# Minibinder variants against a Micrococcales phosphotyrosine protein phosphatase

Target, phosphotyrosine protein phosphatase from Micrococcales bacterium: MAVHDLEDLPLDQQLAVREARRRLTEEFGDTVGEETIYQVLAASWAHIEAGARIKHHVPLLAERFARAELRAFARMNGQHDGTPAVLFLDRHDSGRGKMAKVLLADKLNGQVIAMSAGTDPDVIVSPVIIEVMKEWDLHLEHAFPKPYTSQMLQAADIIVTFGDACTLGIPSGANHESWQVQDPRDLDAEQVRAIRGDLSERIDDMITRLPRT

Starting binder: MEELRKIAEEAKKNFAAAKTKEEKKSVTFSFLYDIVIEFDIDFPNNSDGADDFQAVFLEFEEKAENADEEEIIIEFEEAYAKTMKLIERYSR

Predicted starting complex, target first:
């Protein structure tokens, strides 16, 4: 797909592009040249626009996508604040991985980049998972299973897989752990609570192995 | 989080000053856009939080597509309330 020339957009969207470009340049201009930032934004815009039914969100999602790309690039080049990153990779990203992600994020509150993704994501997070996690004030009602990206694999200091999740995309030499945690699909709430506890303990242990900040 | 509250306060003033349906929609989209981006920049380690604010944007976009002016007023107030609840949640 050819990169979209953002100067061909309507004037109101050109203003949105200009502001996004300014913000990204302030954030990443010392790491990435302004023209490269523009090209990343243009590619992100084209990617988002191709899937949009209603066009008002294109500037917002494009800027967020571009920011994520630039953040990953900065981490690969050592230009980040040292915050550790963990990716929980499962097949469906509708159970174990989502639970682990929100548990880690809660325990370290801003001191970790917690991610989850699927190799074959489901459409929704299981309702029983949402209910059980809500008991600990962990909110998943807006969460959706997501496919993994090369950004996630490259950004992660630790990649955790569950069961038989496909590992074909995992970089050779990556810090990879495999956790034998029961798939919570089709389990009742009491069983899911037990898995929540198991994950909480595994995460406590993993935290001791994260890079010091 | 103070910057998010400032964005919300300005949005209320701008919405009250808006005279047409199109102006009201534009103020609301700008408000919700600025909230998401400010959170995303200020809390780079909490993309789930940014997603929560983004969900408010997407809900408004869907409901505003064929809305009349009275419906836009209702949907602004709903989006504002949801945004303020999220600000409170992430302020703890």
């Amino acid at each position: 797909m050819a990169v979209h020339d953002l100067e061909d957009l309507p004037l109101d969207q050109q203003l949105a592009v200009r502001e996004a470009r300014r913000r990204l340049t302030e954030e990443f201009g010392d790491t990435v040249g302004e023209e490269t930032i523009y090209q990343v934004l243009a590619a992100s815009w084209a990617h988002i626009e191709a899937g949009a039914r209603i066009k008002h969100h294109v500037p917002l999602l494009a800027e967020r996508f571009a920011r994520a790309e630039l953040r990953a690039f900065a981490r690969m080049n050592g230009q980040h604040d040292g915050t550790p990153a963990v990716l929980f990779l499962d097949r469906h990203d509708s159970g174990r991985g989502k639970m682990a992600k929100v548990l880690l994020a809660d325990k370290l509150n801003g001191q970790v980049i917690a991610m989850s993704a699927g190799t074959d994501p489901d459409v929704i997070v299981s309702p029983v998972i949402i209910e059980v996690m809500k008991e600990w004030d962990l909110h998943l009602e807006h969460a959706f299973p997501k496919p993994y990206t090369s950004q996630m694999l490259q950004a992660a200091d630790i990649i955790v897989t569950f069961g038989d999740a496909c590992t074909l995309g995992i970089p050779s030499g990556a810090n990879h752990e495999s956790w034998q945690v029961q798939d919570p699909r089709d389990l009742d709430a009491e069983q899911v609570r037990a898995i929540r506890g198991d994950l909480s303990e595994r995460i406590d242990d993993m935290i001791t192995r994260l890079p010091r900040t | 989080m103070e910057e998010l509250r400032k964005i919300a306060e300005e949005a209320k003033k701008n919405f009250a000053a808006a005279k047409t349906k199109e102006e009201k929609k534009s103020v609301t989209f700008s408000f919700l856009y600025d909230i998401v981006i400010e959170f995303d920049i200020d809390f780079p380690n909490n993309s789930d939080g940014a997603d929560d604010f983004q969900a408010v944007f997407l809900e408004f976009e869907e409901k505003a597509e064929n809305a009349d002016e009275e419906e836009i007023i209702i949907e602004f107030e709903e989006a504002y309330a949801k945004t303020m609840k999220l600000i409170e949640r992430y302020s703890r």

All structures and outcomes here are computed predictions, not measurements.

## D51G/E62R/E65D/R89G

This variant comes out far behind the starting design, the first incumbent, and has no reliable pose. In the incumbent's helix 3, D51 forms salt bridges with target R64 and K146, E65 pairs with target R53, and E62 grazes target I54. R89 in helix 4 rests on target H139. Glycine removes the charge at 51 and can weaken a helix, but any of the changes could contribute.

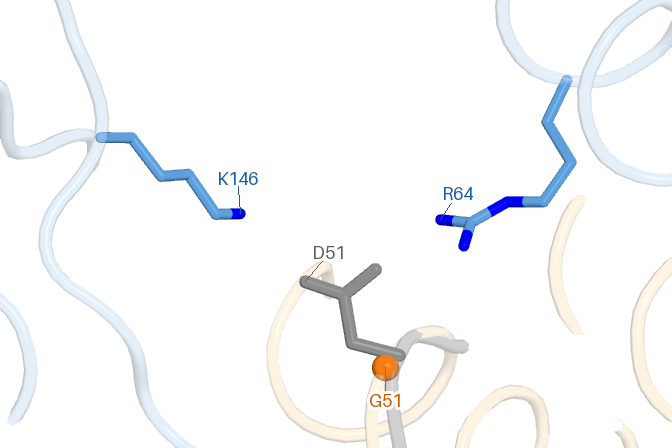
D51G laid onto the incumbent's pose, with the old side chain gray, the new one orange, and target R64 and K146 blue. Only one of the repeated predictions is pictured each time, with dashes for its possible hydrogen bonds; the text counts only contacts that most of the models share.

## Y33K/D48S

The prediction puts this pair ahead, making it the incumbent. In helix 2, K33 keeps the tyrosine's packing on target L60, loses its contacts with target P59 and E63, and sits near the like charge of target R23. In helix 3, S48 gives up a salt bridge to target K101. These losses do not explain the gain, which may come from new contacts elsewhere: binder P44 with target R71, binder N45 with target D81, and the binder's S47 backbone with target R64.

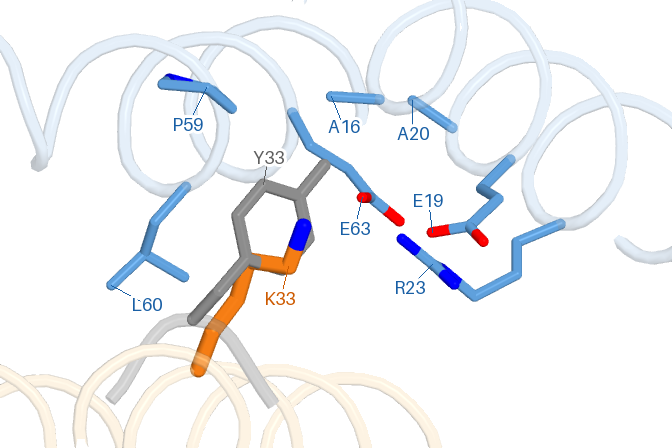
Y33K among target residues including R23, P59, L60 and E63.

## K33E/F57Y

Together these changes fall far behind, leaving no dependable pose. The incumbent's K33 and F57 (helix 3) both lie against target L60, and F57 also meets target H56 and H57. A carboxylate or an added hydroxyl may suit this leucine patch poorly, though the effects cannot be separated.

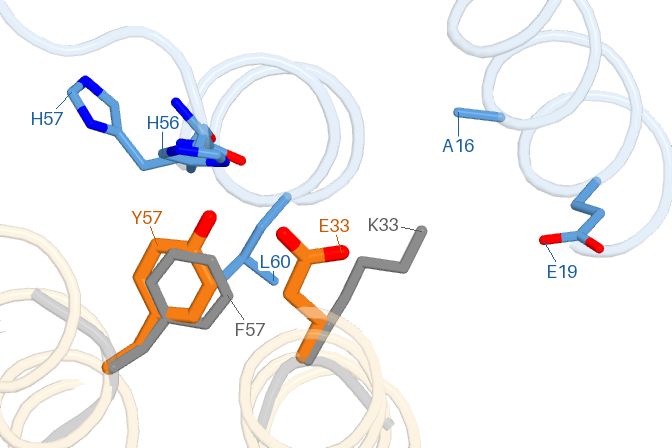
K33E/F57Y laid onto the incumbent's pose near target H56, H57 and L60.

## F29L/E59R/E61L/R89N

The variant trails by a wide margin, with its placement uncertain. In the incumbent, F29 in helix 2 leans on target H56, and E61 in helix 3 hydrogen-bonds to target H56 and H57. E59 and R89 only brush target H142 and D137, respectively. Leucine cannot make the glutamate's side-chain hydrogen bonds, but that loss is not isolated here.

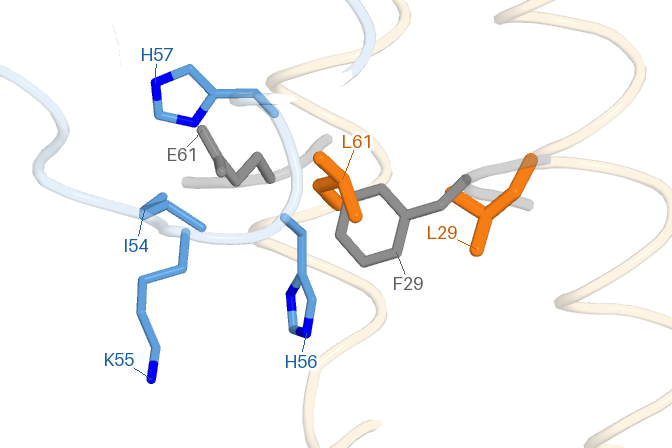
E61L and F29L beside target I54, K55, H56 and H57.

## V36Q/D40W/E65V/R89Y

This set lands far behind and yields no trustworthy pose. In helix 2 of the incumbent, V36 packs on target L60 and R64, while D40 forms salt bridges with target R64, R67 and R71. Putting a bulky, neutral ring among those arginines is a plausible cause, although E65V also removes the pairing with target R53.

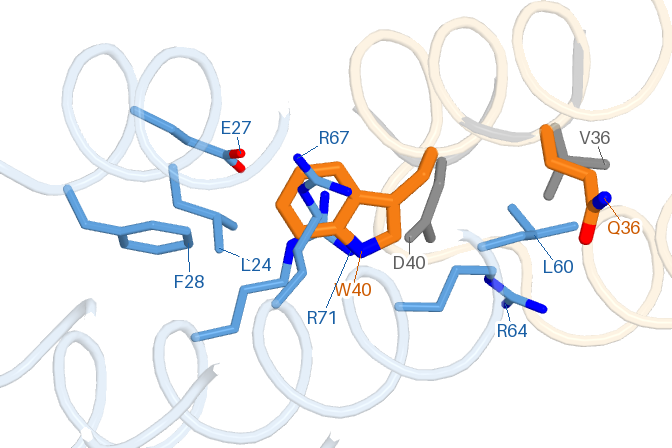
D40W and V36Q laid onto the incumbent's pose near target L60, R64, R67 and R71.

## F29H/N45F/A50E/E65Q

The prediction leaves this variant far behind, without a credible pose. The incumbent's loop residue N45 hydrogen-bonds to target D81 and T83, which a phenyl ring cannot do. A50E lengthens a helix 3 side chain beside target R64, and the other changes alter contacts with target H56 and R53. No single cause is established.

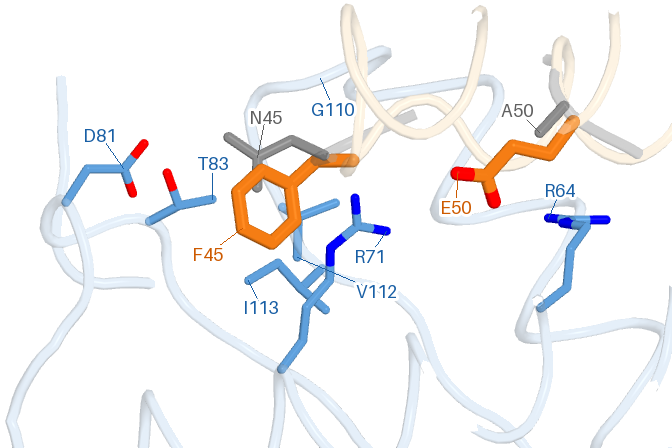
N45F and A50E laid onto the incumbent's pose near target R64, D81, T83 and I113.

## S47P

S47P comes out ahead and joins the incumbent. At the start of helix 3, proline keeps the backbone hydrogen bond to target R64 and adds packing on target I113. Binder N46 and E59 also settle against target G110 and H142, respectively. Proline often fits a helix's first turn, so it may stiffen this junction while covering a nonpolar spot.

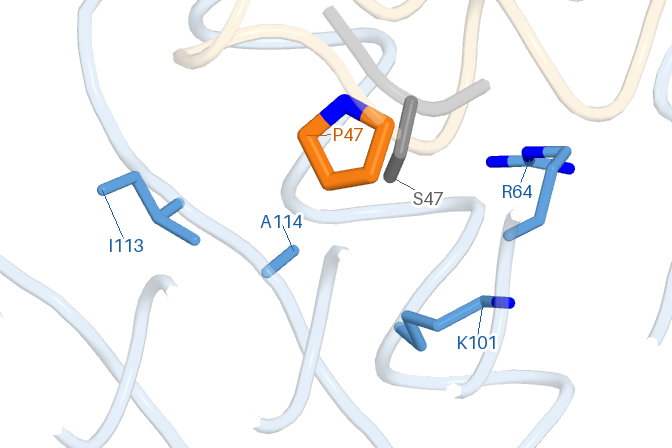
S47P with target R64, K101, I113 and A114.

## F29S/D42K/E70A/I74A

This variant moves ahead in the prediction, and all its changes carry forward. S29 gives up the phenylalanine's packing on target H56. Positions 42 (helix 2), 70 and 74 (helix 4) have no lasting target contact before or after. Binder E61 gains a hydrogen bond to target H56 and the binder's I41 backbone gains one to target R71, while some packing is lost. A small resettling may explain the gain, but no individual change can be credited.

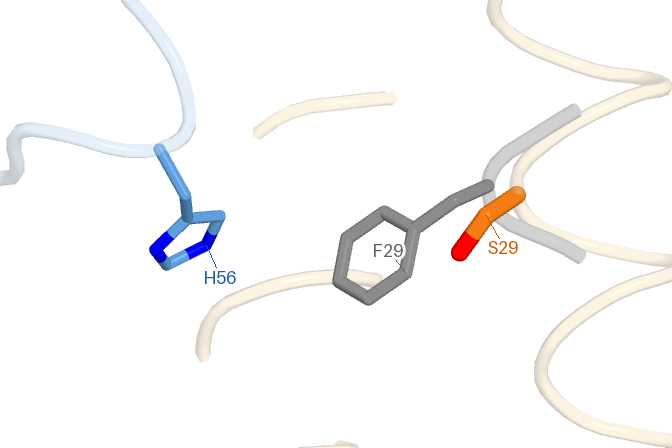
F29S beside target H56.

## A50Y

On its own, A50Y drops far behind, with no reliable pose. The incumbent's alanine only just reaches target R64, which binder D40, P47, D51 and Q54 all engage. A tyrosine probably crowds this arrangement.

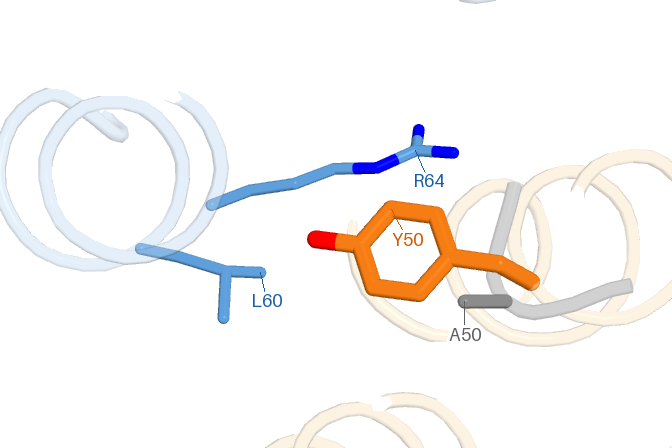
A50Y near target L60 and R64.

## D51F/L58N

The pair finishes far behind, and the complex is uncertain. The incumbent's D51 bridges target R64 and K101, while L58, further along helix 3, packs on target H57 and H142. The changes remove a matching charge and a nonpolar surface, and either could matter.

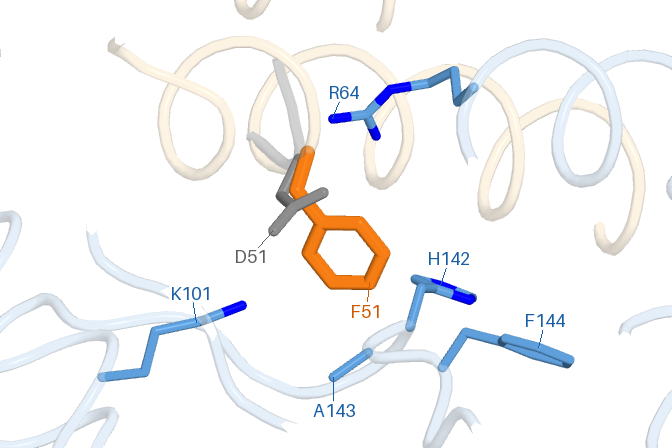
D51F laid onto the incumbent's pose near target R64, K101 and H142.

## I41K/N46D

Here the variant comes out behind. In helix 2, K41 trades packing on target R67 for packing on target E27, keeping the backbone bond to target R71. In the loop, D46 stays against target G110 but loses the hydrogen bond to target N109. Binder E61 also loses its hold on target H56 and H57. Lysine may be unwelcome near the arginines, though N46D could equally be responsible.

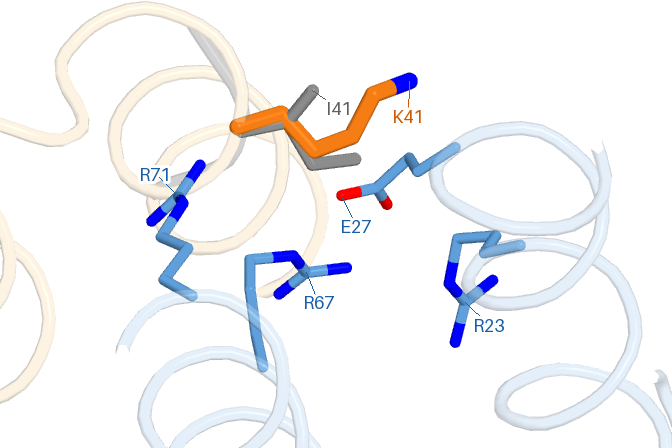
I41K with target R23, E27, R67 and R71.

## P44E/R89K

These changes put the design far behind. E44 in the loop gains a salt bridge to target R71 but approaches the like charge of target D81. K89 loses the arginine's salt bridge to target D106. The pose shifts, separating binder P47 from target I113 and binder D51 from target K101. The new ion pair apparently cannot offset the disruption.

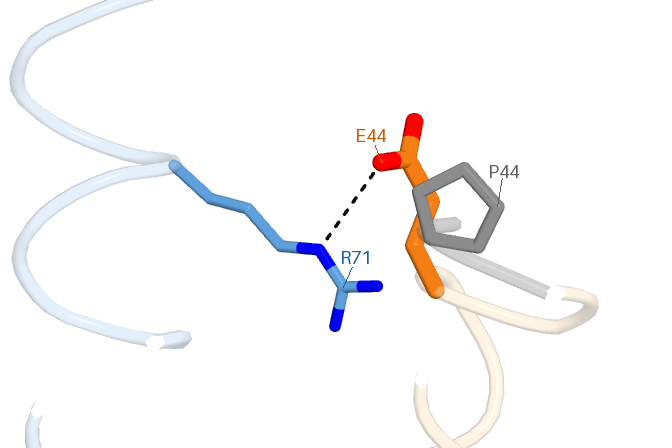
P44E beside target R71.

## E59A/E61L

The prediction has this variant about level with the incumbent, which stays. A59 largely withdraws from target H142, while binder E62 picks up a hydrogen bond to it. L61 packs on target H56 where glutamate hydrogen-bonded. Both glutamates therefore seem replaceable in this setting, suggesting that E61L alone need not explain the result of F29L/E59R/E61L/R89N.

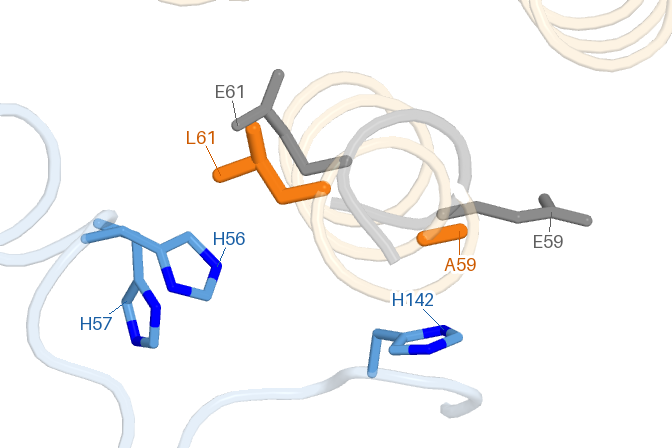
E61L/E59A near target H56, H57 and H142.

## S26A/S30A/P47D/A50V

The variant ends up far behind. Positions 26 and 30 in helix 2 have no steady contact either way. D47 exchanges proline's contacts for salt bridges with target R64 and K101, and V50 presses on target R64. Meanwhile binder D40 loses that arginine and binder N45 loses its bond to target D81. The new side chains may compete with an established network instead of extending it.

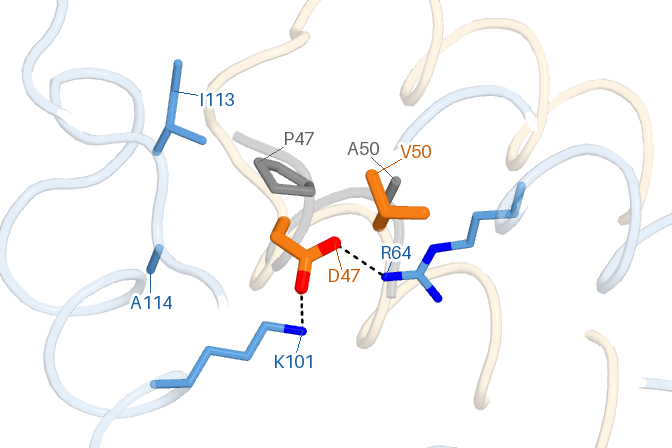
P47D and A50V with target R64, K101, I113 and A114.

## K33R

K33R comes out roughly even and is not kept. Arginine retains the positive charge but only skims target L60, where lysine packed. That packing seems to contribute little.

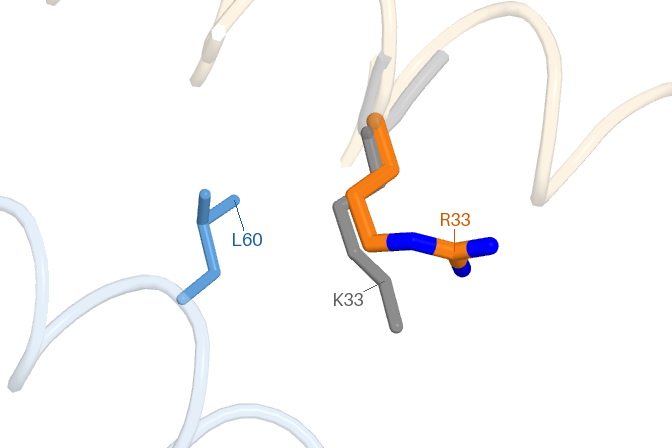
K33R beside target L60.

## D51F/R89N

This combination lags far behind and has no convincing pose. It removes the salt bridges from binder D51 to target R64 and K101, and from binder R89 to target D106. Its resemblance to D51F/L58N points toward position 51, without isolating it.

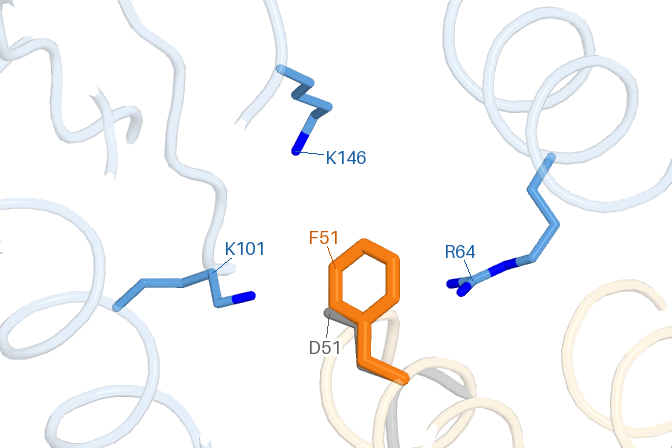
D51F laid onto the incumbent's pose near target R64, K101 and K146.

## D40E/Q54E/E62D/Y90W

The prediction places this variant behind. E40 keeps the salt bridges to target R64 and R67, and E54 in helix 3 turns a hydrogen bond with target R64 into a salt bridge. D62 remains peripheral, and W90 in helix 4 packs on target N109. However, binder I41 and E61 lose hydrogen bonds to target R71 and H56, respectively. The altered reach and charge may unsettle the fit.

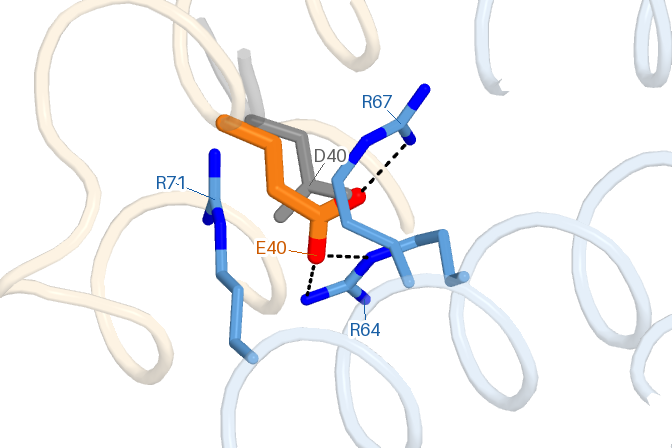
D40E with target R64, R67 and R71.

## D51S

This single change falls far behind, with no reliable pose. Serine is small and polar but cannot form aspartate's salt bridges to target R64 and K101. Since glycine and phenylalanine variants fare similarly, the missing charge is a likelier explanation than size.

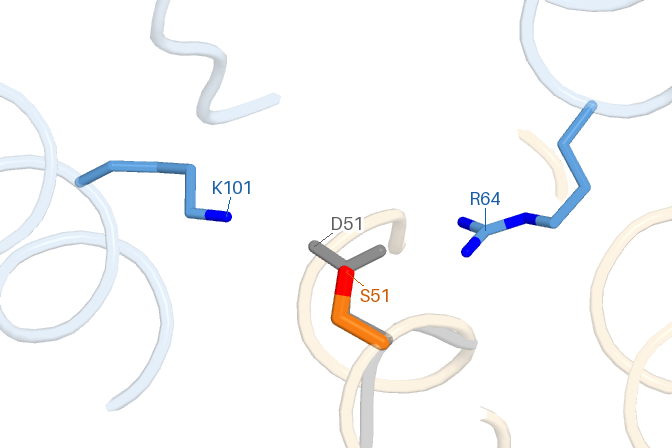
D51S laid onto the incumbent's pose near target R64 and K101.

## The resulting design

The best design carries F29S/Y33K/D42K/S47P/D48S/E70A/I74A. It comes out far ahead of the start, with a confidently predicted interface.

Final binder: MEELRKIAEEAKKNFAAAKTKEEKKSVTSSFLKDIVIEFDIKFPNNPSGADDFQAVFLEFEEKAENADEAEIIAEFEEAYAKTMKLIERYSR

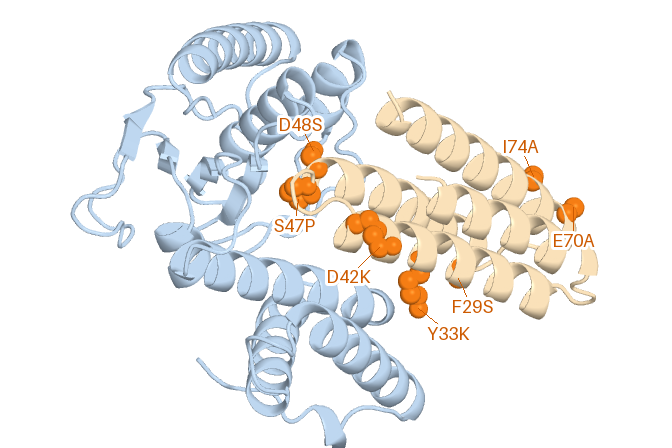
The final complex, with the target pale blue, the binder pale orange and changed side chains as orange spheres.

## What the target wants

The predictions favor a close fit around target R64. The clearest preference is for aspartate at binder position 51, bridging target R64 and K101. Binder D40 meets target R64 and R67, Q54 adds a hydrogen bond, and position 50 does best as a small alanine.

Proline is favored at binder position 47, against target I113. The preceding loop keeps P44 on target R71 and asparagines at 45 and 46, which hydrogen-bond to target D81, T83 and N109. Nonpolar binder residues V36, I37 and F57 cover target L60, I41 rests on target R67, and L58 meets target H57 and H142. Binder R89 pairs with target D106. Support for these loop and packing residues, apart from P47, comes only from contacts and combined changes.

Binder position 33 accepts lysine or arginine, and 59 and 61 tolerate nonpolar replacements together. The predictions argue against removing the charge at 51, enlarging 50, or adding salt bridges at the expense of the existing fit.